The target is V-type ATP synthase subunit F: MIVLGNRDFATGMLLAGVKKSFVFENRENAVEVLREIPRDEFIIANASVINSVPELEQFSNVVSIPDEVEDFGKIDDLQHIIKSVVGIELEV

The starting binder is an 85-residue minibinder: SLSLKERAEYILRILLKFAQPKFRELFKSYGISFNMVVGFFYGAAEQGRMAKMEDLKEMVKNFLESQGKPEEAEEFVKRIDELAQ

Modelled complex:
């Protein structure tokens, strides 16, 4: 599992002890990180990063995380994140 | 040991708690976005951990100390304890 995320999300992952958490800076640096990553690797990325890195379309297991706090204010957005971690849908 | 569903429900409740404006405003005043809080709980869950309030407080304390702000770290712990019910 690899994280390619905005500074805040990637930092939170690092603080939790996820070692392969990379801060997105630009497409060229992201492509370098992705160069030797298997196409079936799980990649967790913010929506803005996915939009900025079309090379992520080559990967089969990309999980999108919302970029904004307003996006997390809805139960559906939080359920999406939780579903990605545990693979089940929560009843609300 | 908790089931996958029970872990998911616990994490959801924790994130919904900290999405409240009173908590978001507190974190923001110390330079901590809600996205960073989400990353912490998501990263813990990916490693099979059921992170709790104490883990979040320790995370924020360590972050602020790494920024050279140990007095703000102690202030944060007091303020979040006051907001938690």
């Amino acid at each position: 599992m690899i994280v390619l995320g905005n500074r805040d999300f990637a930092t939170g992952m690092l603080l939790a002890g996820v070692k392969k958490s990379f801060v997105f800076e630009n497409r060229e640096n992201a492509v370098e990180v992705l160069r030797e990553i298997p196409r079936d690797e799980f990649i967790i990325a913010n929506a803005s990063v996915i939009n900025s890195v079309p090379e992520l379309e080559q990967f089969s297991n990309v999980v999108s995380i919302p970029d904004e706090v307003e996006d997390f204010g809805k139960i559906d957005d939080l359920q999406h994140i939780i579903k990605s971690v545990v693979g089940i849908e929560l009843e609300v | 040991s908790l089931s996958l569903k029970e872990r998911a429900e616990y994490i959801l409740r924790i994130l919904l708690k900290f999405a409240q404006p009173k908590f978001r405003e507190l974190f923001k005043s110390y330079g901590i976005s809600f996205n960073m809080v989400v990353g912490f709980f998501y990263g813990a869950a990916e490693q099979g951990r059921m992170a709790k309030m104490e883990d979040l407080k320790e995370m924020v304390k360590n972050f602020l100390e790494s920024q050279g702000k140990p007095e703000e770290a102690e202030e944060f712990v007091k303020r979040i304890d006051e907001l938690a019910q």

The site is largely hydrophobic. On the target it includes a helix spanning D8 to A16, a helix spanning I75 to V86, strand residues I44 and I65, and loop residues M1, V69 and F72. The binder meets it mainly with helices 1 and 3. All structures and binding effects here are computed predictions, not measurements.

## Trial 1: F34K + M59L

The predicted effect of F34K + M59L is a decrease in binding. In helix 3, F34 lies against target V69 and F72. Lysine forms salt bridges with target E68 and E70 but gives up F72, while L59 preserves the contact with target L15. The pose shifts, and the new charge pairs apparently cannot offset the lost packing.

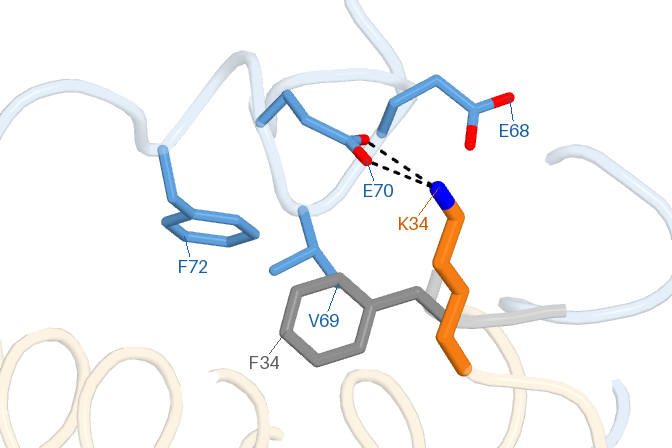
F34K beside target E68, V69, E70 and F72, with the old side chain gray, the new one orange and the target blue. Each close-up shows one of several predicted models, with close polar atoms joined by dashes; the text counts only contacts that most of the models share.

## Trial 2: K5R + L15F

K5R + L15F leaves predicted binding about the same. In helix 1, position 5 loses target I88, and position 15 trades target L78 for I81, a similar hydrophobic partner. Neither replacement is kept.

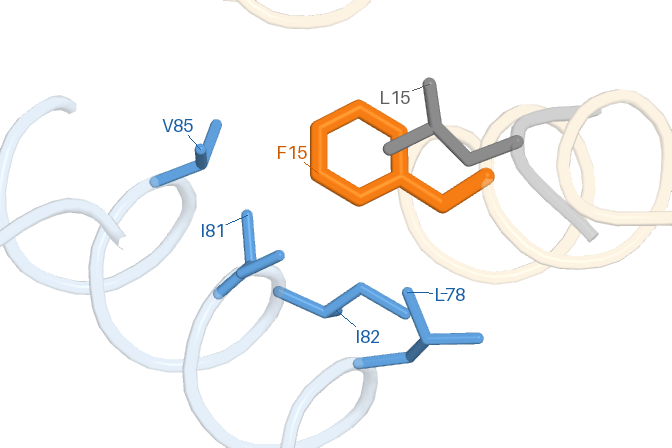
L15F with target L78, I81, I82 and V85.

## Trial 3: L4K + A45F

With L4K + A45F, predicted binding improves on the best design so far. L4 only grazes target V86, whereas lysine rests against it, presumably through its hydrocarbon stem. F45 finds no steady partner, although other helix 3 residues gain contacts. Credit cannot be divided, and both replacements are carried forward.

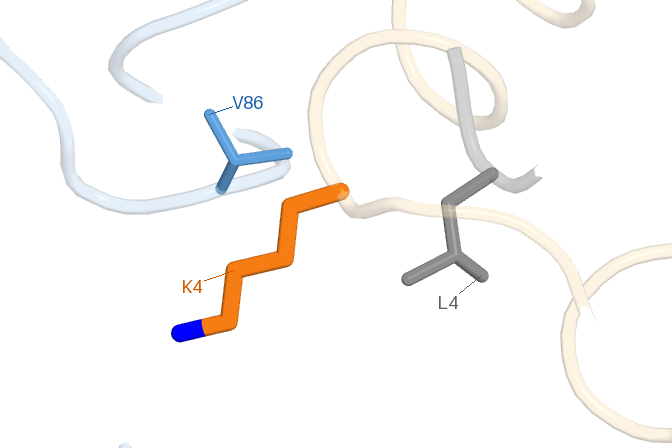
L4K near target V86, with the old binder laid onto the new pose.

## Trial 4: L16N + Q47E

Consider L16N + Q47E, which is predicted to worsen binding. N16 gains contact with target I75 and L78, but brings a polar amide to greasy neighbours. Q47 hydrogen-bonds to the backbone of target A16. Glutamate, lacking a donor, loses that bond while staying against target G17 and V18.

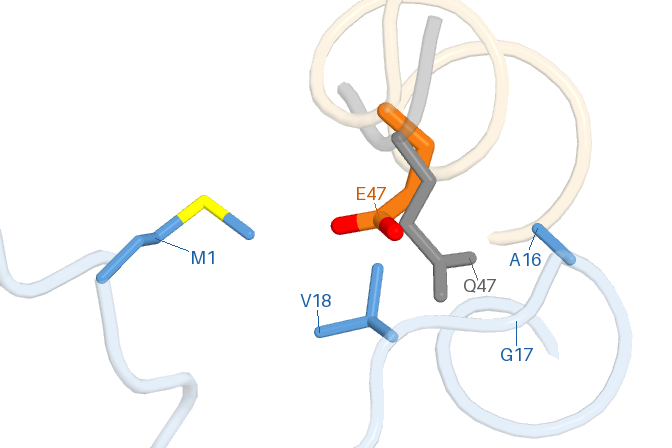
Q47E with target M1, A16, G17 and V18.

## Trial 5: S33Y + V38D

For S33Y + V38D, the computed change in binding is a decrease. The loop residue S33 hydrogen-bonds to target D8, which tyrosine hardly reaches. V38 sits against target F9 and F72, and aspartate retains only F9. Placing a charge among aromatic rings is probably costly.

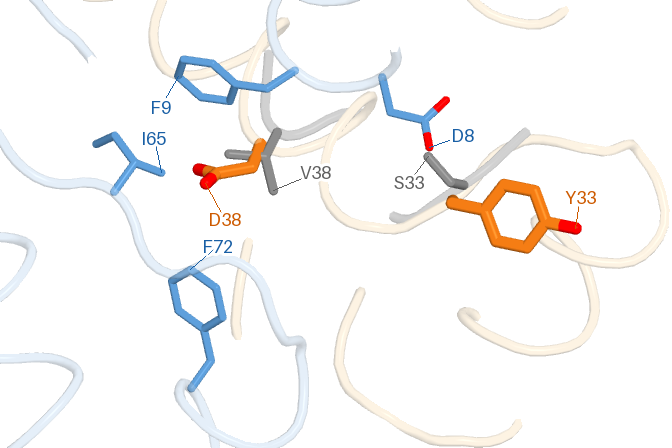
V38D and S33Y with target D8, F9, I65 and F72.

## Trial 6: F34M + G39R + F40I

F34M + G39R + F40I makes predicted binding far weaker, and the binder cannot be placed reliably. G39 lies close to target F9, G12, M13 and A16, where arginine may have no room. The rings at 34 and 40 also disappear, so the cause is uncertain.

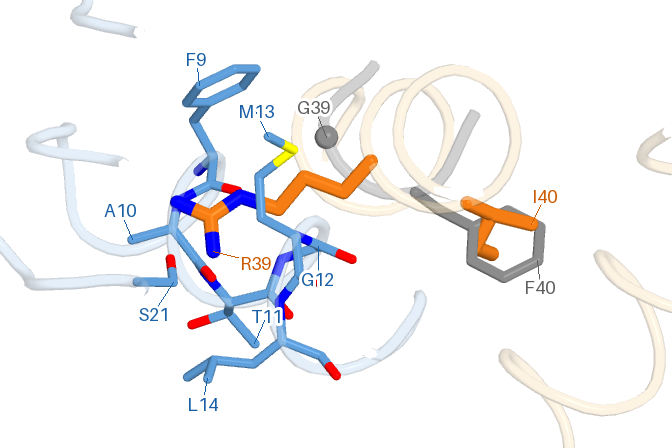
G39R and F40I laid onto the earlier pose, with target F9 to L14 and S21.

## Trial 7: F34M + R49D

Relative to the best design so far, F34M + R49D weakens predicted binding. Methionine keeps target V69 but loses F72. In the loop after helix 3, aspartate cannot replace arginine's hydrogen bond to the backbone of target A16. A pose survives, so F34M alone seems unlikely to explain trial 6.

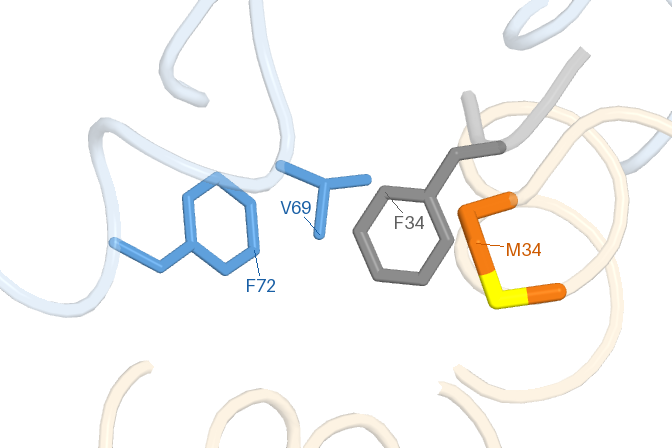
F34M with target V69 and F72.

## Trial 8: A8G + F63N

Take A8G + F63N, which is expected to worsen binding. Glycine removes the methyl group that meets target V85 and V86, and may loosen helix 1. In helix 4, asparagine loses the faint contact between F63 and target L15.

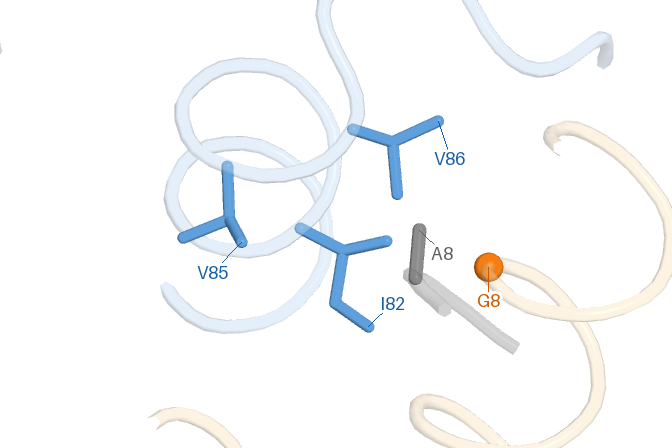
A8G with target I82, V85 and V86.

## Trial 9: R24S + F40Y

The prediction for R24S + F40Y is a drop in binding. In helix 2, serine scarcely reaches target V69, which arginine contacts. Y40 retains target L15 and A16, though its hydroxyl may suit these nonpolar partners poorly.

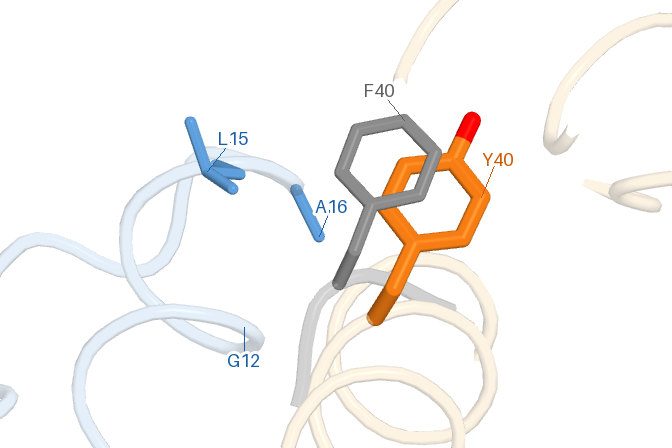
F40Y with target G12, L15 and A16.

## Trial 10: R24G + E46D

R24G + E46D makes modelled binding much weaker. Glycine abandons target V69, and the shorter D46 keeps target M1 but loses target F42. These losses hardly explain so large a fall; glycine and aspartate may also destabilize their helices.

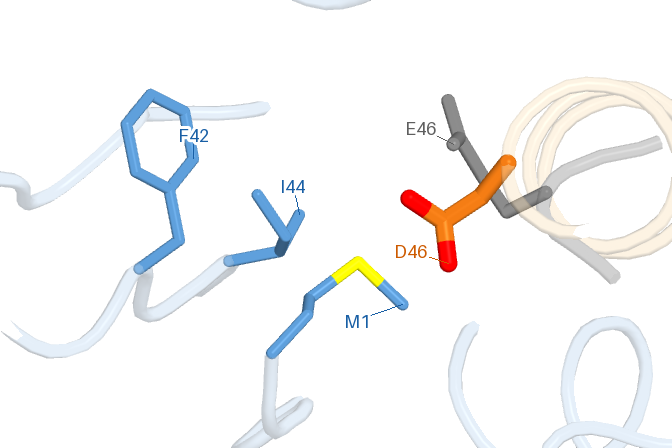
E46D with target M1, F42 and I44.

## Trial 11: K4Y + Q47T

With K4Y + Q47T, predicted binding falls below the best design so far. Tyrosine only brushes target V86. Threonine seems too short to replace glutamine, losing the bond to target A16 and most contact with target G17 and V18.

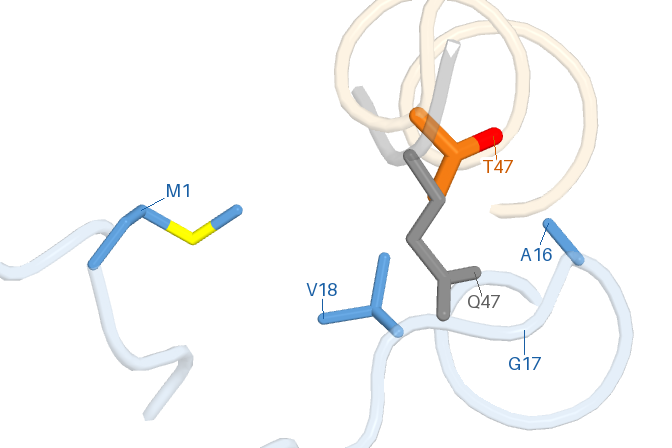
Q47T with target M1, A16, G17 and V18.

## Trial 12: F40T + Y42L + F63M

Consider F40T + Y42L + F63M, which is predicted to worsen binding greatly. Threonine loses the ring's firm contact with target L15 and A16. L42 exchanges target I44 and I65 for F9, and M63 has no steady partner. Stripping away these aromatic side chains plausibly leaves the interface underfilled.

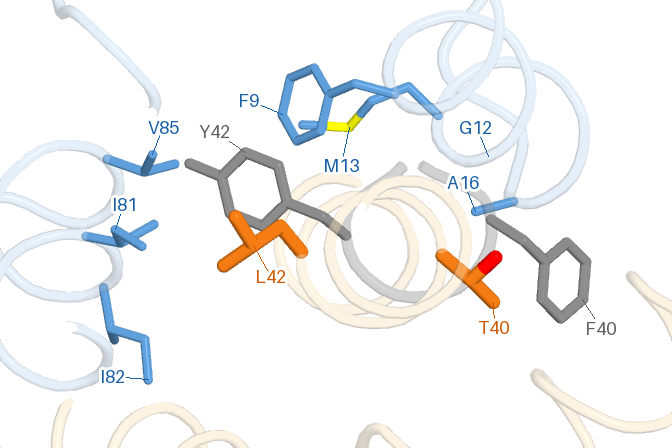
Y42L and F40T with target F9, G12, M13, A16, I81, I82 and V85.

## Trial 13: N35D + G39A + Q47K

The computed effect of N35D + G39A + Q47K is a large decrease in binding, with no trustworthy pose. N35 hydrogen-bonds to the backbone of target D67, and aspartate would put a negative charge near target D8 and D67. Alanine may crowd position 39, and lysine may disturb the bond from 47 to target A16.

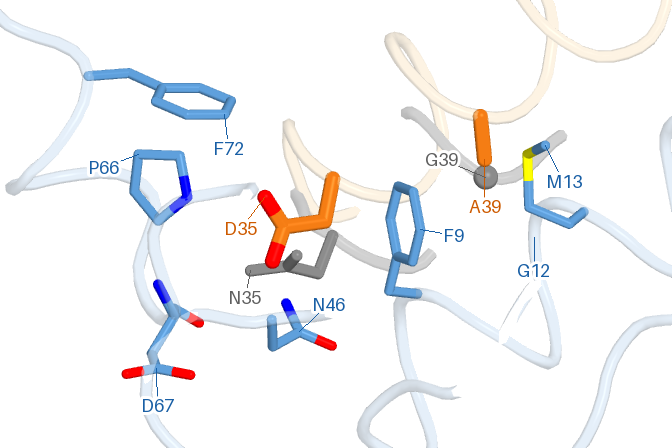
N35D and G39A with target F9, G12, M13, N46, P66, D67 and F72.

## Trial 14: S33Q + Y42I + E46A

S33Q + Y42I + E46A makes predicted binding stronger. Q33 touches target D8 without the hydrogen bond, I42 keeps only target M13, and A46 keeps only target M1. Binder N35 gains a hydrogen bond to target N46, but the contacts otherwise explain little. All three replacements are carried forward.

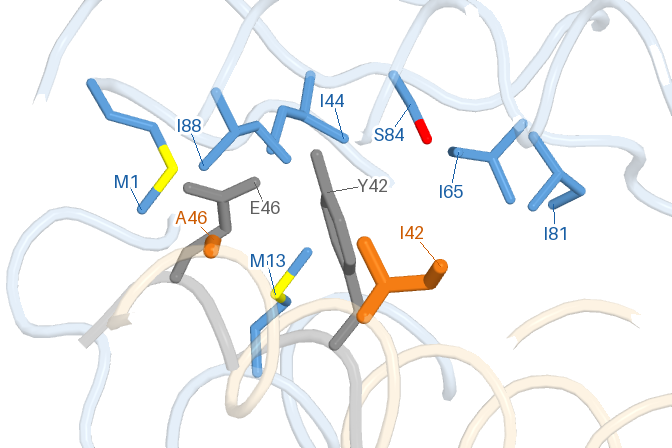
Y42I and E46A with target M1, M13, I44, I65, I81, S84 and I88.

## Trial 15: M36S + F40H

Against the best design so far, M36S + F40H weakens predicted binding sharply. M36 meets target D8 and T11, and F40 meets target L15 and A16. In a shifted pose, serine and histidine hydrogen-bond to the backbones of target F9 and A16, respectively. These bonds seem a poor trade for hydrophobic bulk.

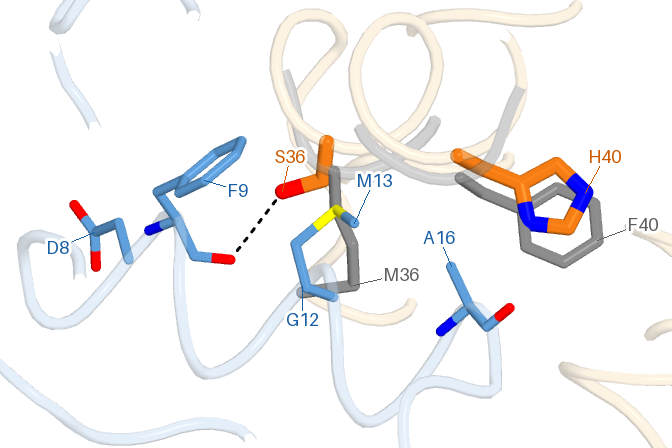
M36S and F40H with target D8, F9, G12, M13 and A16, the old binder laid onto the new pose.

## Trial 16: L16M + G39H

Take L16M + G39H, which is expected to worsen binding greatly. No dependable pose emerges. L16 only skims target F72, so the likelier cause is histidine crowding target G12 and M13. Every G39 replacement so far accompanies a lost pose, though none is tested alone.

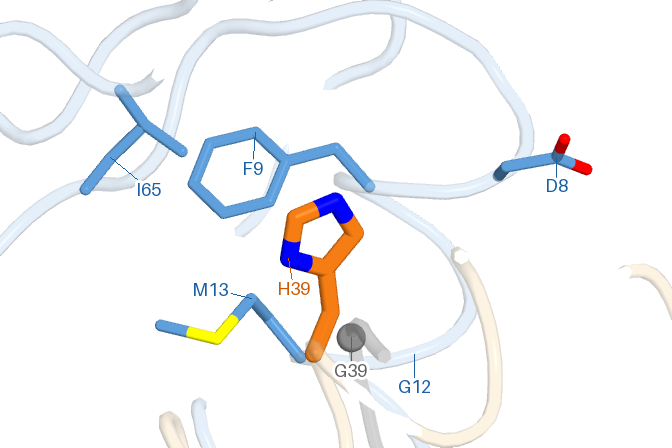
G39H with target D8, F9, G12, M13 and I65.

## Trial 17: I11L + G43F

For I11L + G43F, the predicted change in binding is an increase. I11 only grazes target V85, whereas leucine settles against target I82. G43 makes little contact, whereas phenylalanine reaches target M1 and V18, probably filling open space. The pose shifts, bringing binder L12 and L15 against target I82 too. Both replacements are kept.

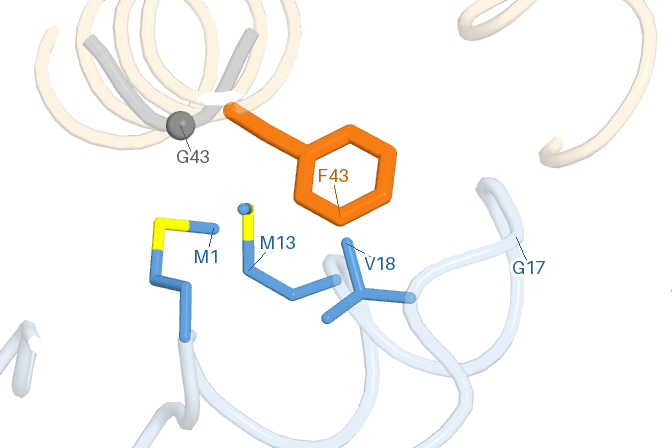
G43F with target M1, M13, G17 and V18, the old binder laid onto the new pose.

## What the predictions favor

The best design overall carries L4K + I11L + S33Q + Y42I + G43F + A45F + E46A. Its modelled interface is confident, and it is predicted to bind far better than the start.

Its sequence is: SLSKKERAEYLLRILLKFAQPKFRELFKSYGIQFNMVVGFFIFAFAQGRMAKMEDLKEMVKNFLESQGKPEEAEEFVKRIDELAQ

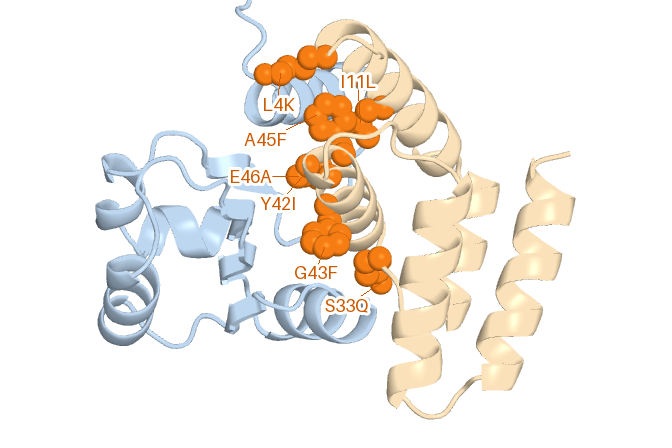
The final complex, target pale blue and binder pale orange, with side chains that differ from the start as orange spheres.

The predictions favor broad hydrophobic coverage. Binder L11, L12, L15 and L16 line the target helix around L78 and I82, while K4, A8 and F45 meet target V86. Aromatic F34 and nonpolar V38 cover target F72. Binder F40 covers target M13 and A16, F43 reaches target M1 and V18, and branched I42 meets target I44, I81 and V85.

The final hydrogen bonds go to the target's backbone: binder N35 to P66 and D67, R24 to F72, and helix 4 residues N62, F63 and S66 to L15 and A16.

Since replacements always come in groups, advice on single positions remains inference. The predictions favor keeping glycine at binder 39, phenylalanine at 34 and 40, and hydrogen-bond donors at 35 and 47. They disfavor charge at 38, new glycines in helices, and giving up hydrophobic packing for a salt bridge or hydrogen bond.